# Substitutions in an antibody Fv modelled against a Cro/CI family regulator

The target was a Cro/CI family transcriptional regulator from Enterobacteriaceae, possibly a single domain of the protein.

Target sequence: MNQITLKEYVKEHGQVRAGAALGVTQIAISKALRAGREIFVVISEEGTVSAFENKAFPSKRRSDETRA

The site was largely helical. A loop carrying V24 and T25 led into a helix presenting Q26, the hydrophobic I27, S30 and the basic K31 and R34, with R37 in the following loop.

The binder was an antibody Fv with these starting sequences: VH: QVQLQQSGPRLVRPSQTLSLTCAISGDSINSRAVLWSWIRQSPSRGLEWLGRTGDFGFEDNDYAVSVKSRITVNPDTSRNQFTLQLNSVTPEDTALYYCARLKVDESGYRFDYWGQGTLVTVSS VL: QSALTQPASVSGSPGQSITISCTGTSSDIGGHDSVSWYQQHPDKAPKVLLYDVSKRASGVSSRFSGSKSGNTASLTISGLQAEDQADYHCSSLTDDHETVFGGGTKLTVL

A model of the two together, with the target as the first chain:
Amino acid sequence: MNQITLKEYVKEHGQVRAGAALGVTQIAISKALRAGREIFVVISEEGTVSAFENKAFPSKRRSDETRA
Amino acid sequence: QVQLQQSGPRLVRPSQTLSLTCAISGDSINSRAVLWSWIRQSPSRGLEWLGRTGDFGFEDNDYAVSVKSRITVNPDTSRNQFTLQLNSVTPEDTALYYCARLKVDESGYRFDYWGQGTLVTVSS
Amino acid sequence: QSALTQPASVSGSPGQSITISCTGTSSDIGGHDSVSWYQQHPDKAPKVLLYDVSKRASGVSSRFSGSKSGNTASLTISGLQAEDQADYHCSSLTDDHETVFGGGTKLTVL
Repeated sequence: MNQITLKEYVKEHGQVRAGAALGVTQIAISKALRAGREIFVVISEEGTVSAFENKAFPSKRRSDETRA
Repeated sequence: QVQLQQSGPRLVRPSQTLSLTCAISGDSINSRAVLWSWIRQSPSRGLEWLGRTGDFGFEDNDYAVSVKSRITVNPDTSRNQFTLQLNSVTPEDTALYYCARLKVDESGYRFDYWGQGTLVTVSS
Repeated sequence: QSALTQPASVSGSPGQSITISCTGTSSDIGGHDSVSWYQQHPDKAPKVLLYDVSKRASGVSSRFSGSKSGNTASLTISGLQAEDQADYHCSSLTDDHETVFGGGTKLTVL
């Protein structure tokens, strides 16, 4: 599997297509990049695109779980 | 066929909470590529965006800096609706309030469906 | 006090073309291709005409066109008709992920 940063993925594909590949809006992509979130895009051998985020442990506060 | 139907009180006293509801038909509140928004209009300020839902399940809501300390937008998937709560209102919050669907896809970024509007007066 | 500046009013005669400007900054119109335009008749909700600077919404006449240069977007209405008399609002996404609107332009068809 290939792994690149979200920033590199967006540079190649743009925010709209990155959002579509990851199932979010371009606004979510823009917010993540603006905040400097550590997000990595994983491209499977079949071409499936997914991502994960590195977050500090422990969390700074409970607010990271506010959505159900 | 998407329709946004607004409801809520038309008179609110200063310092109280303004609460409005926007019921969605012809679409789902958790649909991808759409976000759900509140916009108000007054003669002195024109159209003013207040806030919107974030990507369902992934992102926090976004709020205008001018109201960020007082506003909450709450999606309700079981009723297919979303609400506006604006705390500590003053007469400056008197306006015509709209809910609107923000469409954000490969084709663009636009508010393509609007509710009918609710005129809210804040006065003693 | 609007984030985007529009003329307060514009007028034209039937059959003429008119242009409405919308000026912002590099943090909104200049930096984003998310400009949209809304038509609002009295006592009605706004209706989207254009989005992404120049794309027409479904069912919108080709008489409506849009463009952008630097920090200024423009809506042009050709072949002006009586039903075009309305308020027109521009909007854009910002660097801070807000939506901003212009102050609105009242178009009078004489």

Binder residues are marked HC (heavy chain) or LC (light chain) and numbered sequentially along each chain; unmarked residues belong to the target. All structures and binding outcomes here came from computation, not experiment. Each step was built on and compared with the best design so far, termed the reference.

## Step 1: HC D55→T

HC D55→T, in CDR-H2, was predicted to be tolerated, and the reference was unchanged. Aspartate had hydrogen-bonded to the side chain and backbone of T25, whereas threonine kept only the contact with V24. Nearby, HC E59 lost its salt bridge to R37 and settled against K31. The contacts did not explain why these losses cost so little.

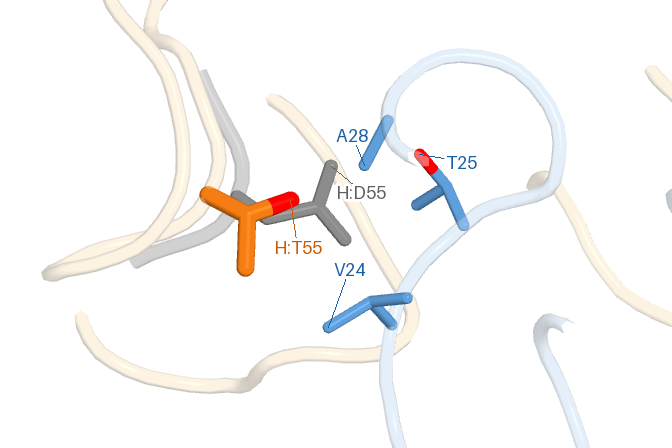
HC D55→T beside V24, T25 and A28, with the old side chain in gray, the new one in orange and target residues in blue. Each close-up shows one of several predicted models, with close polar atoms joined by dashes; the description keeps to bonds found in a majority of the models.

## Step 2: HC R32→S/L35→I/D55→N/F58→S

The combination HC R32→S/L35→I/D55→N/F58→S was predicted to be damaging and was dropped. The original residues had lined the G23–T25 loop, with HC L35 against T25 and HC F58 against V24. The variant could not be placed reliably. Disturbing several supports for one loop may have been responsible, but none was tested separately in this form.

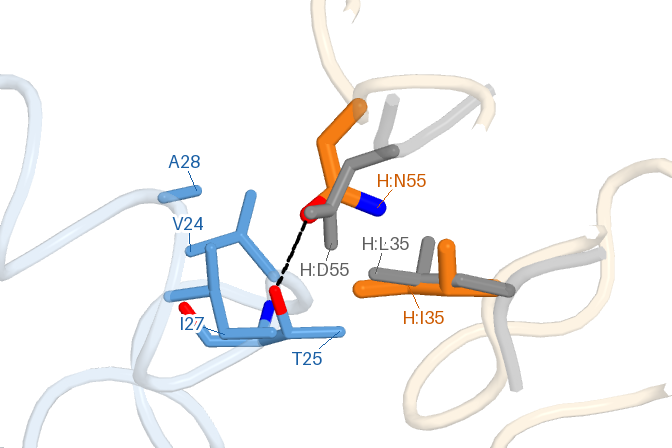
HC L35→I/D55→N with target V24, T25, I27 and A28.

## Step 3: HC Y109→S

For HC Y109→S, in CDR-H3, the prediction was neutral, so tyrosine stayed. Its ring had rested on I27, which the much smaller serine would be unlikely to cover. No dependable pose emerged to show whether anything compensated.

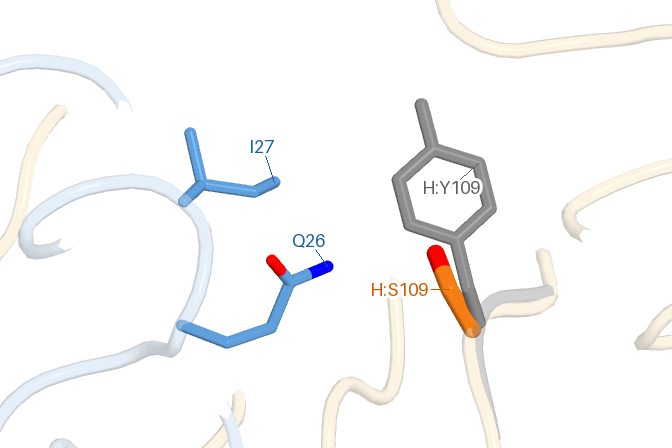
HC Y109→S with target Q26 and I27.

## Step 4: HC R52→F/LC D95→S

Pairing HC R52→F with LC D95→S was predicted to be damaging, and the reference stood. HC R52 had lain against I27, while the backbone of LC D95 had hydrogen-bonded to R34. A rigid phenyl ring may have fitted less well than the flexible arginine, although the new pose was uncertain and the two effects were not separated.

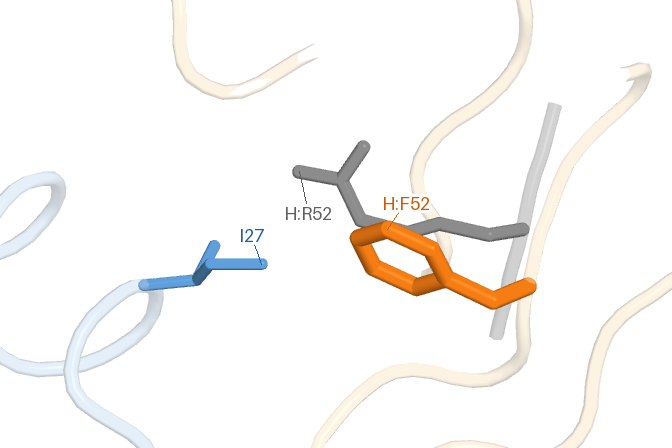
HC R52→F with target I27.

## Step 5: HC R32→E/LC H97→Y

HC R32→E/LC H97→Y was predicted to be tolerated but was not adopted. HC R32 had only grazed G23, which may explain the indifference to a charge reversal. LC H97 had been more central, hydrogen-bonding to S30 and contacting K31 and R34. The model was too uncertain to show whether tyrosine did likewise.

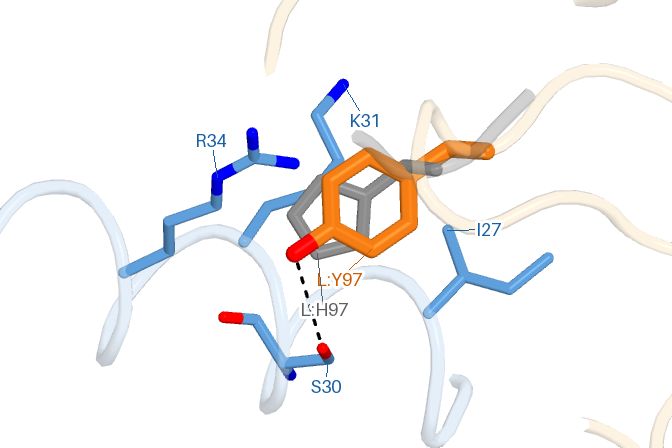
LC H97→Y with target I27, S30, K31 and R34.

## Step 6: HC E59→D

The CDR-H2 substitution HC E59→D was predicted to be advantageous and became the reference. Glutamate had formed salt bridges with both K31 and R37. Aspartate, one methylene shorter, kept the bridge to K31 and lay against K31 as well as A28. Its neighbour HC F58 gained contacts with A32 and I39 and a backbone hydrogen bond to R37. The shorter acid plausibly let the loop seat more closely while still pairing with the lysine.

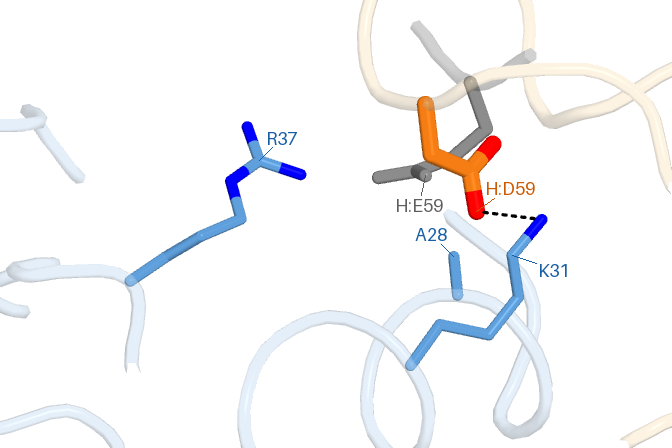
HC E59→D with target A28, K31 and R37.

## Step 7: HC F58→V/N61→F/L102→K/LC H97→Y

Together, HC F58→V/N61→F/L102→K and LC H97→Y were predicted to be severely damaging and were discarded. HC F58 had spanned V24, A28, A32 and I39, while HC N61 and HC L102 had only brushed K31 and I27, respectively. No reliable pose was obtained. Losing the ring or placing a charge near I27 could have contributed; LC H97→Y, facing S30, had been tolerated in step 5.

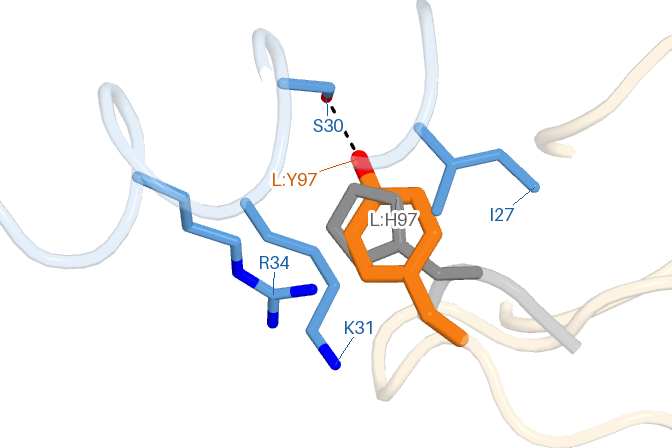
LC H97→Y with target I27, S30, K31 and R34.

## Step 8: HC D59→G/LC H97→D

A damaging effect was predicted for HC D59→G/LC H97→D, which was not kept. Glycine gave up the salt bridge to K31. LC D97 preserved the hydrogen bond to S30 and paired with R34, while LC D96 lost its own bridge to that arginine. The pose shifted, and HC F58 left I39 and HC V104 left I27. Loss of the heavy-chain acid was a plausible but unisolated cause.

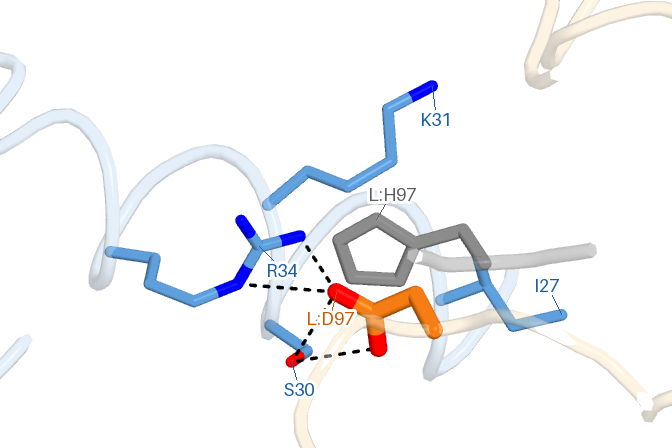
LC H97→D with target I27, S30, K31 and R34.

## Step 9: HC A33→Y/V104→D/LC D95→S/H97→D

HC A33→Y/V104→D with LC D95→S/H97→D was predicted to be advantageous, and all four entered the reference. Where alanine had scarcely reached T25, HC Y33 covered A20, G23 and V24 and hydrogen-bonded to the A20 backbone. HC D104 kept valine's contacts and added hydrogen bonds to the Q26 side chain and the backbone of Q26 and I27. Such a position suits a carboxylate, because backbone amides are exposed at the start of a helix.

In CDR-L3, LC D97 kept the bond to S30 and took over the R34 salt bridge from LC D96, whose backbone now bonded to R34 in place of that of LC position 95. HC F58 lost contact with I39. The gain could not be assigned to any one substitution.

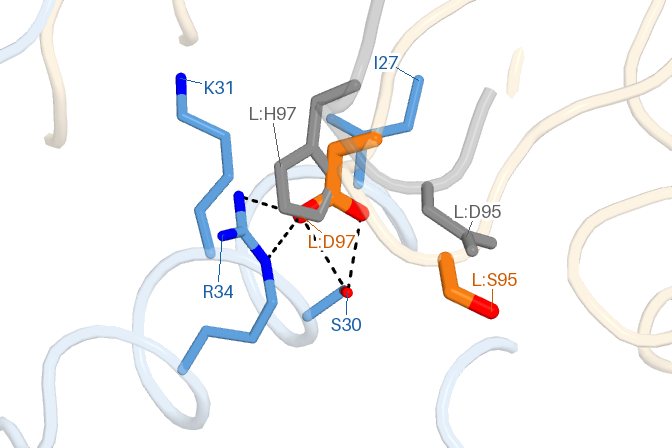
LC D95→S/H97→D with target I27, S30, K31 and R34.

## Step 10: HC R32→Q/D104→V

HC R32→Q/D104→V was predicted to be neutral, leaving the reference in place. Restoring valine removed the hydrogen bonds to Q26 and I27, while glutamine gained one to the G23 backbone and the LC S95 backbone gained one to R34. These changes may have offset each other, or each may have mattered little.

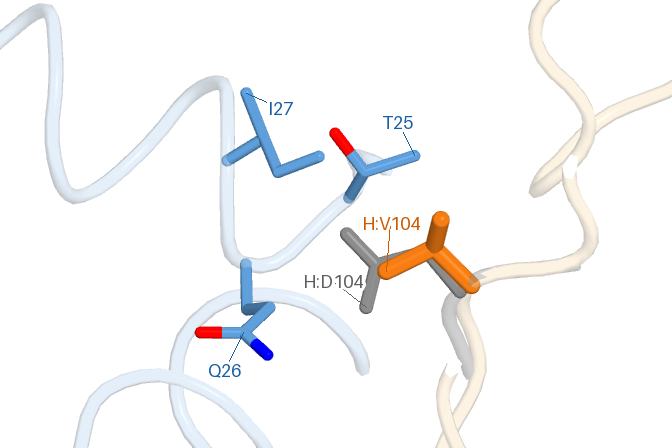
HC D104→V with target T25, Q26 and I27.

## Step 11: HC D104→G

Removing the side chain with HC D104→G was predicted to be tolerated, though aspartate was retained. Glycine made only a backbone-to-backbone hydrogen bond with Q26, and HC F58 regained I39. Despite its well-placed bonds, the carboxylate appeared dispensable in this background.

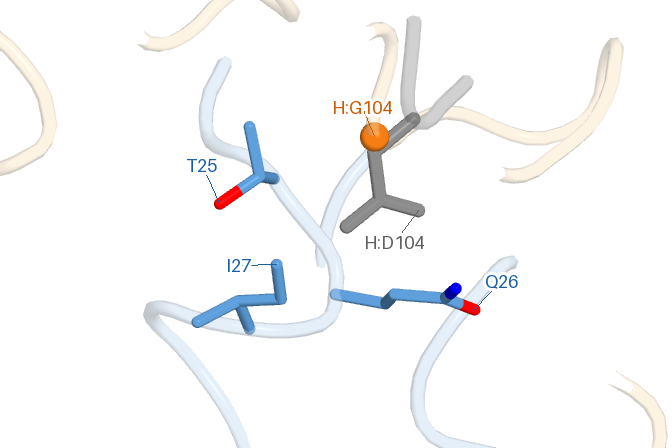
HC D104→G with target T25, Q26 and I27.

## Step 12: HC E106→Q

The prediction for HC E106→Q, in CDR-H3, was neutral, and the reference held. The similarly sized amide stayed against V16 and A20 but lost the salt bridge to R17. That ion pair therefore seemed to add little, as is common for those exposed to solvent.

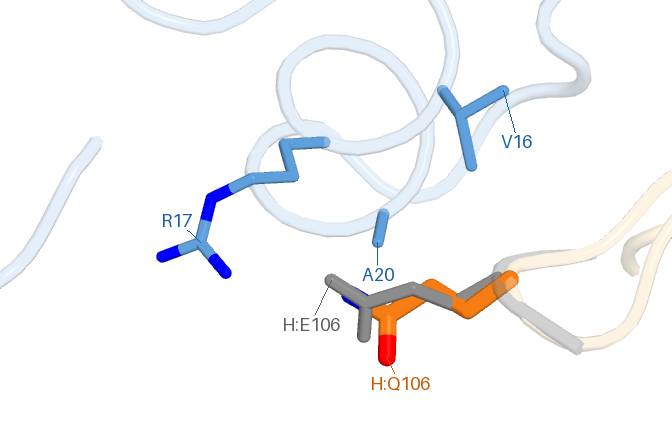
HC E106→Q with target V16, R17 and A20.

## Step 13: HC D59→R

The charge reversal HC D59→R was predicted to be damaging and was rejected. The K31 salt bridge disappeared, arginine made only glancing contact with the C-terminal R67 and A68, and HC F58 came away from V24. A long cation was probably a poor match, in both size and charge, for the surface around K31 and R37.

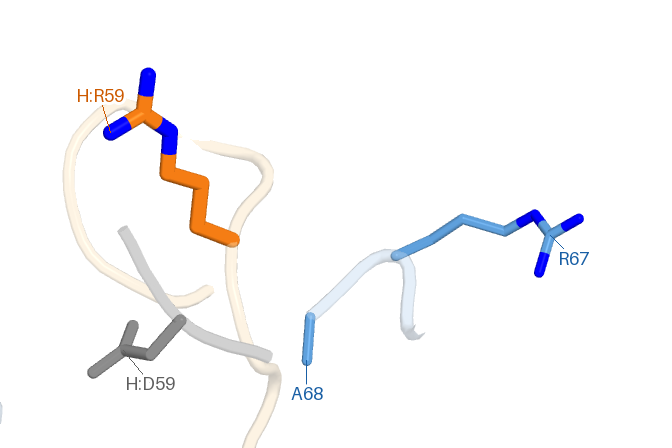
HC D59→R with target R67 and A68, the old binder superimposed on the new pose.

## Step 14: HC R32→S/R52→K/D55→I/E106→R

HC R32→S/R52→K/D55→I/E106→R was predicted to be strongly damaging and went no further. HC R32 had been marginal, but HC R52 had contacted I27, HC D55 had hydrogen-bonded to T25 and HC E106 had paired with R17. Isoleucine could not supply those side-chain bonds, and arginine might have repelled R17. Without a trustworthy pose, both explanations remained conjecture.

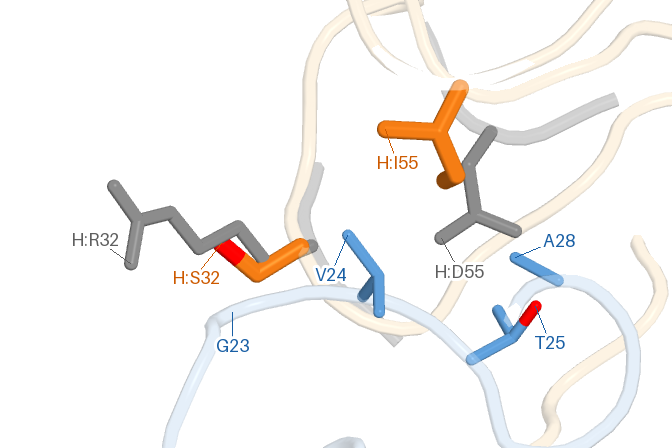
HC R32→S/D55→I with target G23, V24, T25 and A28.

## Step 15: HC D60→N/LC D97→W

The pair HC D60→N/LC D97→W was predicted to be tolerated, without displacing the reference. HC position 60 bonded to K31 through its backbone, and asparagine preserved that bond. Tryptophan gave up the R34 salt bridge but still hydrogen-bonded to S30 and spread across I27, S30, K31 and R34. Broader packing may have replaced the charge pairing.

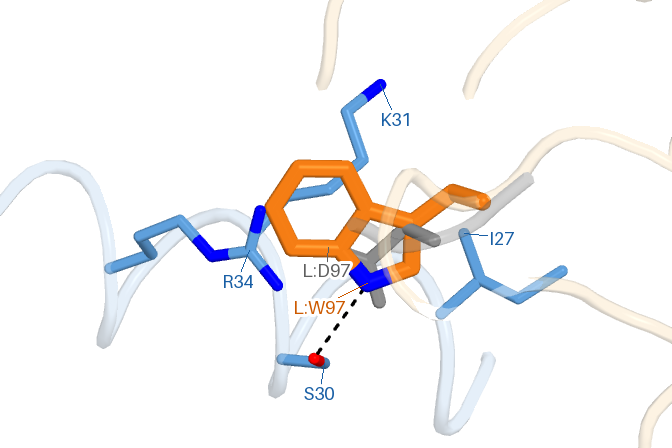
LC D97→W with target I27, S30, K31 and R34.

## Step 16: HC Y33→T/F58→M

HC Y33→T/F58→M was predicted to be neutral, and both aromatic residues were retained. Threonine and methionine each still touched V24, but the hydrogen bonds to A20 and R37 were lost, as was that from HC D55 to the T25 side chain. LC L93 gained contact with Q26. The thinner interface did not readily account for the unchanged outcome.

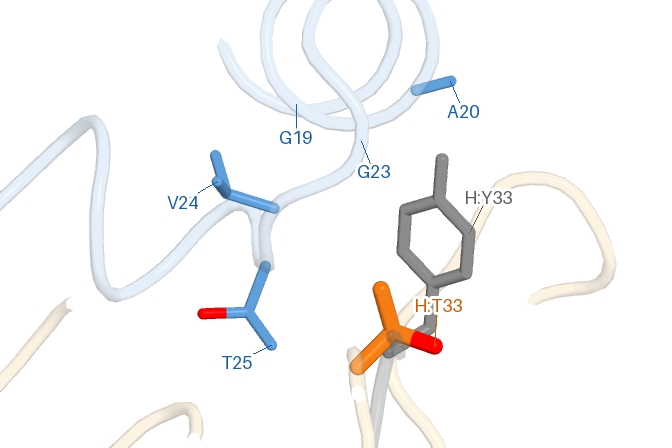
HC Y33→T with target G19, A20, G23, V24 and T25.

## Step 17: HC Y109→I/LC S34→N

Combining HC Y109→I with LC S34→N was predicted to be advantageous, and both were carried forward. Tyrosine had contacted I27 alone, whereas isoleucine lay against both Q26 and I27. In CDR-L1, serine's hydrogen bond to Q26 was lost, and asparagine hardly reached that residue. A closer fit of the branched aliphatic side chain may have outweighed this loss, but neither substitution was tested alone.

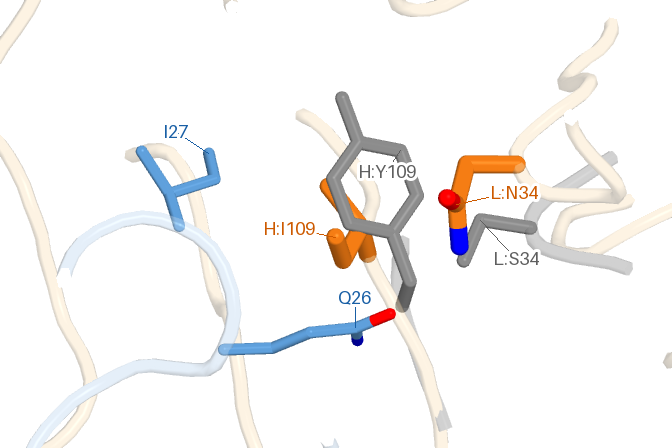
HC Y109→I/LC S34→N with target Q26 and I27.

## HC A33→Y/E59→D/V104→D/Y109→I/LC S34→N/D95→S/H97→D

The best design overall combined the substitutions of steps 6, 9 and 17. Its predicted binding was far better than that of the starting Fv, and its interface was modelled with moderate confidence.

Final sequences: VH: QVQLQQSGPRLVRPSQTLSLTCAISGDSINSRYVLWSWIRQSPSRGLEWLGRTGDFGFDDNDYAVSVKSRITVNPDTSRNQFTLQLNSVTPEDTALYYCARLKDDESGIRFDYWGQGTLVTVSS VL: QSALTQPASVSGSPGQSITISCTGTSSDIGGHDNVSWYQQHPDKAPKVLLYDVSKRASGVSSRFSGSKSGNTASLTISGLQAEDQADYHCSSLTSDDETVFGGGTKLTVL

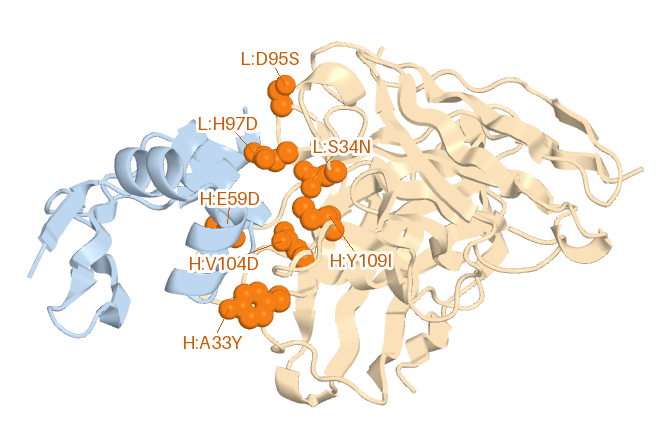
The whole final complex, with the target in pale blue, the binder in pale orange and side chains that differ from the start as orange spheres.

## What the predictions favored

On the basic side of the site, the predictions favored short acids. The clearest case was HC position 59, facing K31, where aspartate outperformed both glutamate and arginine in single substitutions. Framework residue HC D62 also paired with K31 but was never varied. At LC position 97, aspartate and tryptophan both suited the site, each bonding to S30 and engaging R34 by charge or by packing.

Around V24, T25 and I27, the favored design offered mainly nonpolar surface: HC Y33 and HC F58 on V24, and HC L35, HC R52, HC I109 and LC L93 around I27. Aromatic rings were not essential at V24. HC D55 and HC D104 supplied hydrogen bonds where the loop entered the helix, although each could be replaced singly at no evident cost, as could the charge of HC E106.

The predictions argued against a cation at HC position 59 and, less directly, against glycine there. They also disfavored every combination that replaced HC R52, shrank HC F58 to serine or valine, or altered HC D55 along with other contact residues, although individual responsibility within those combinations remained unresolved.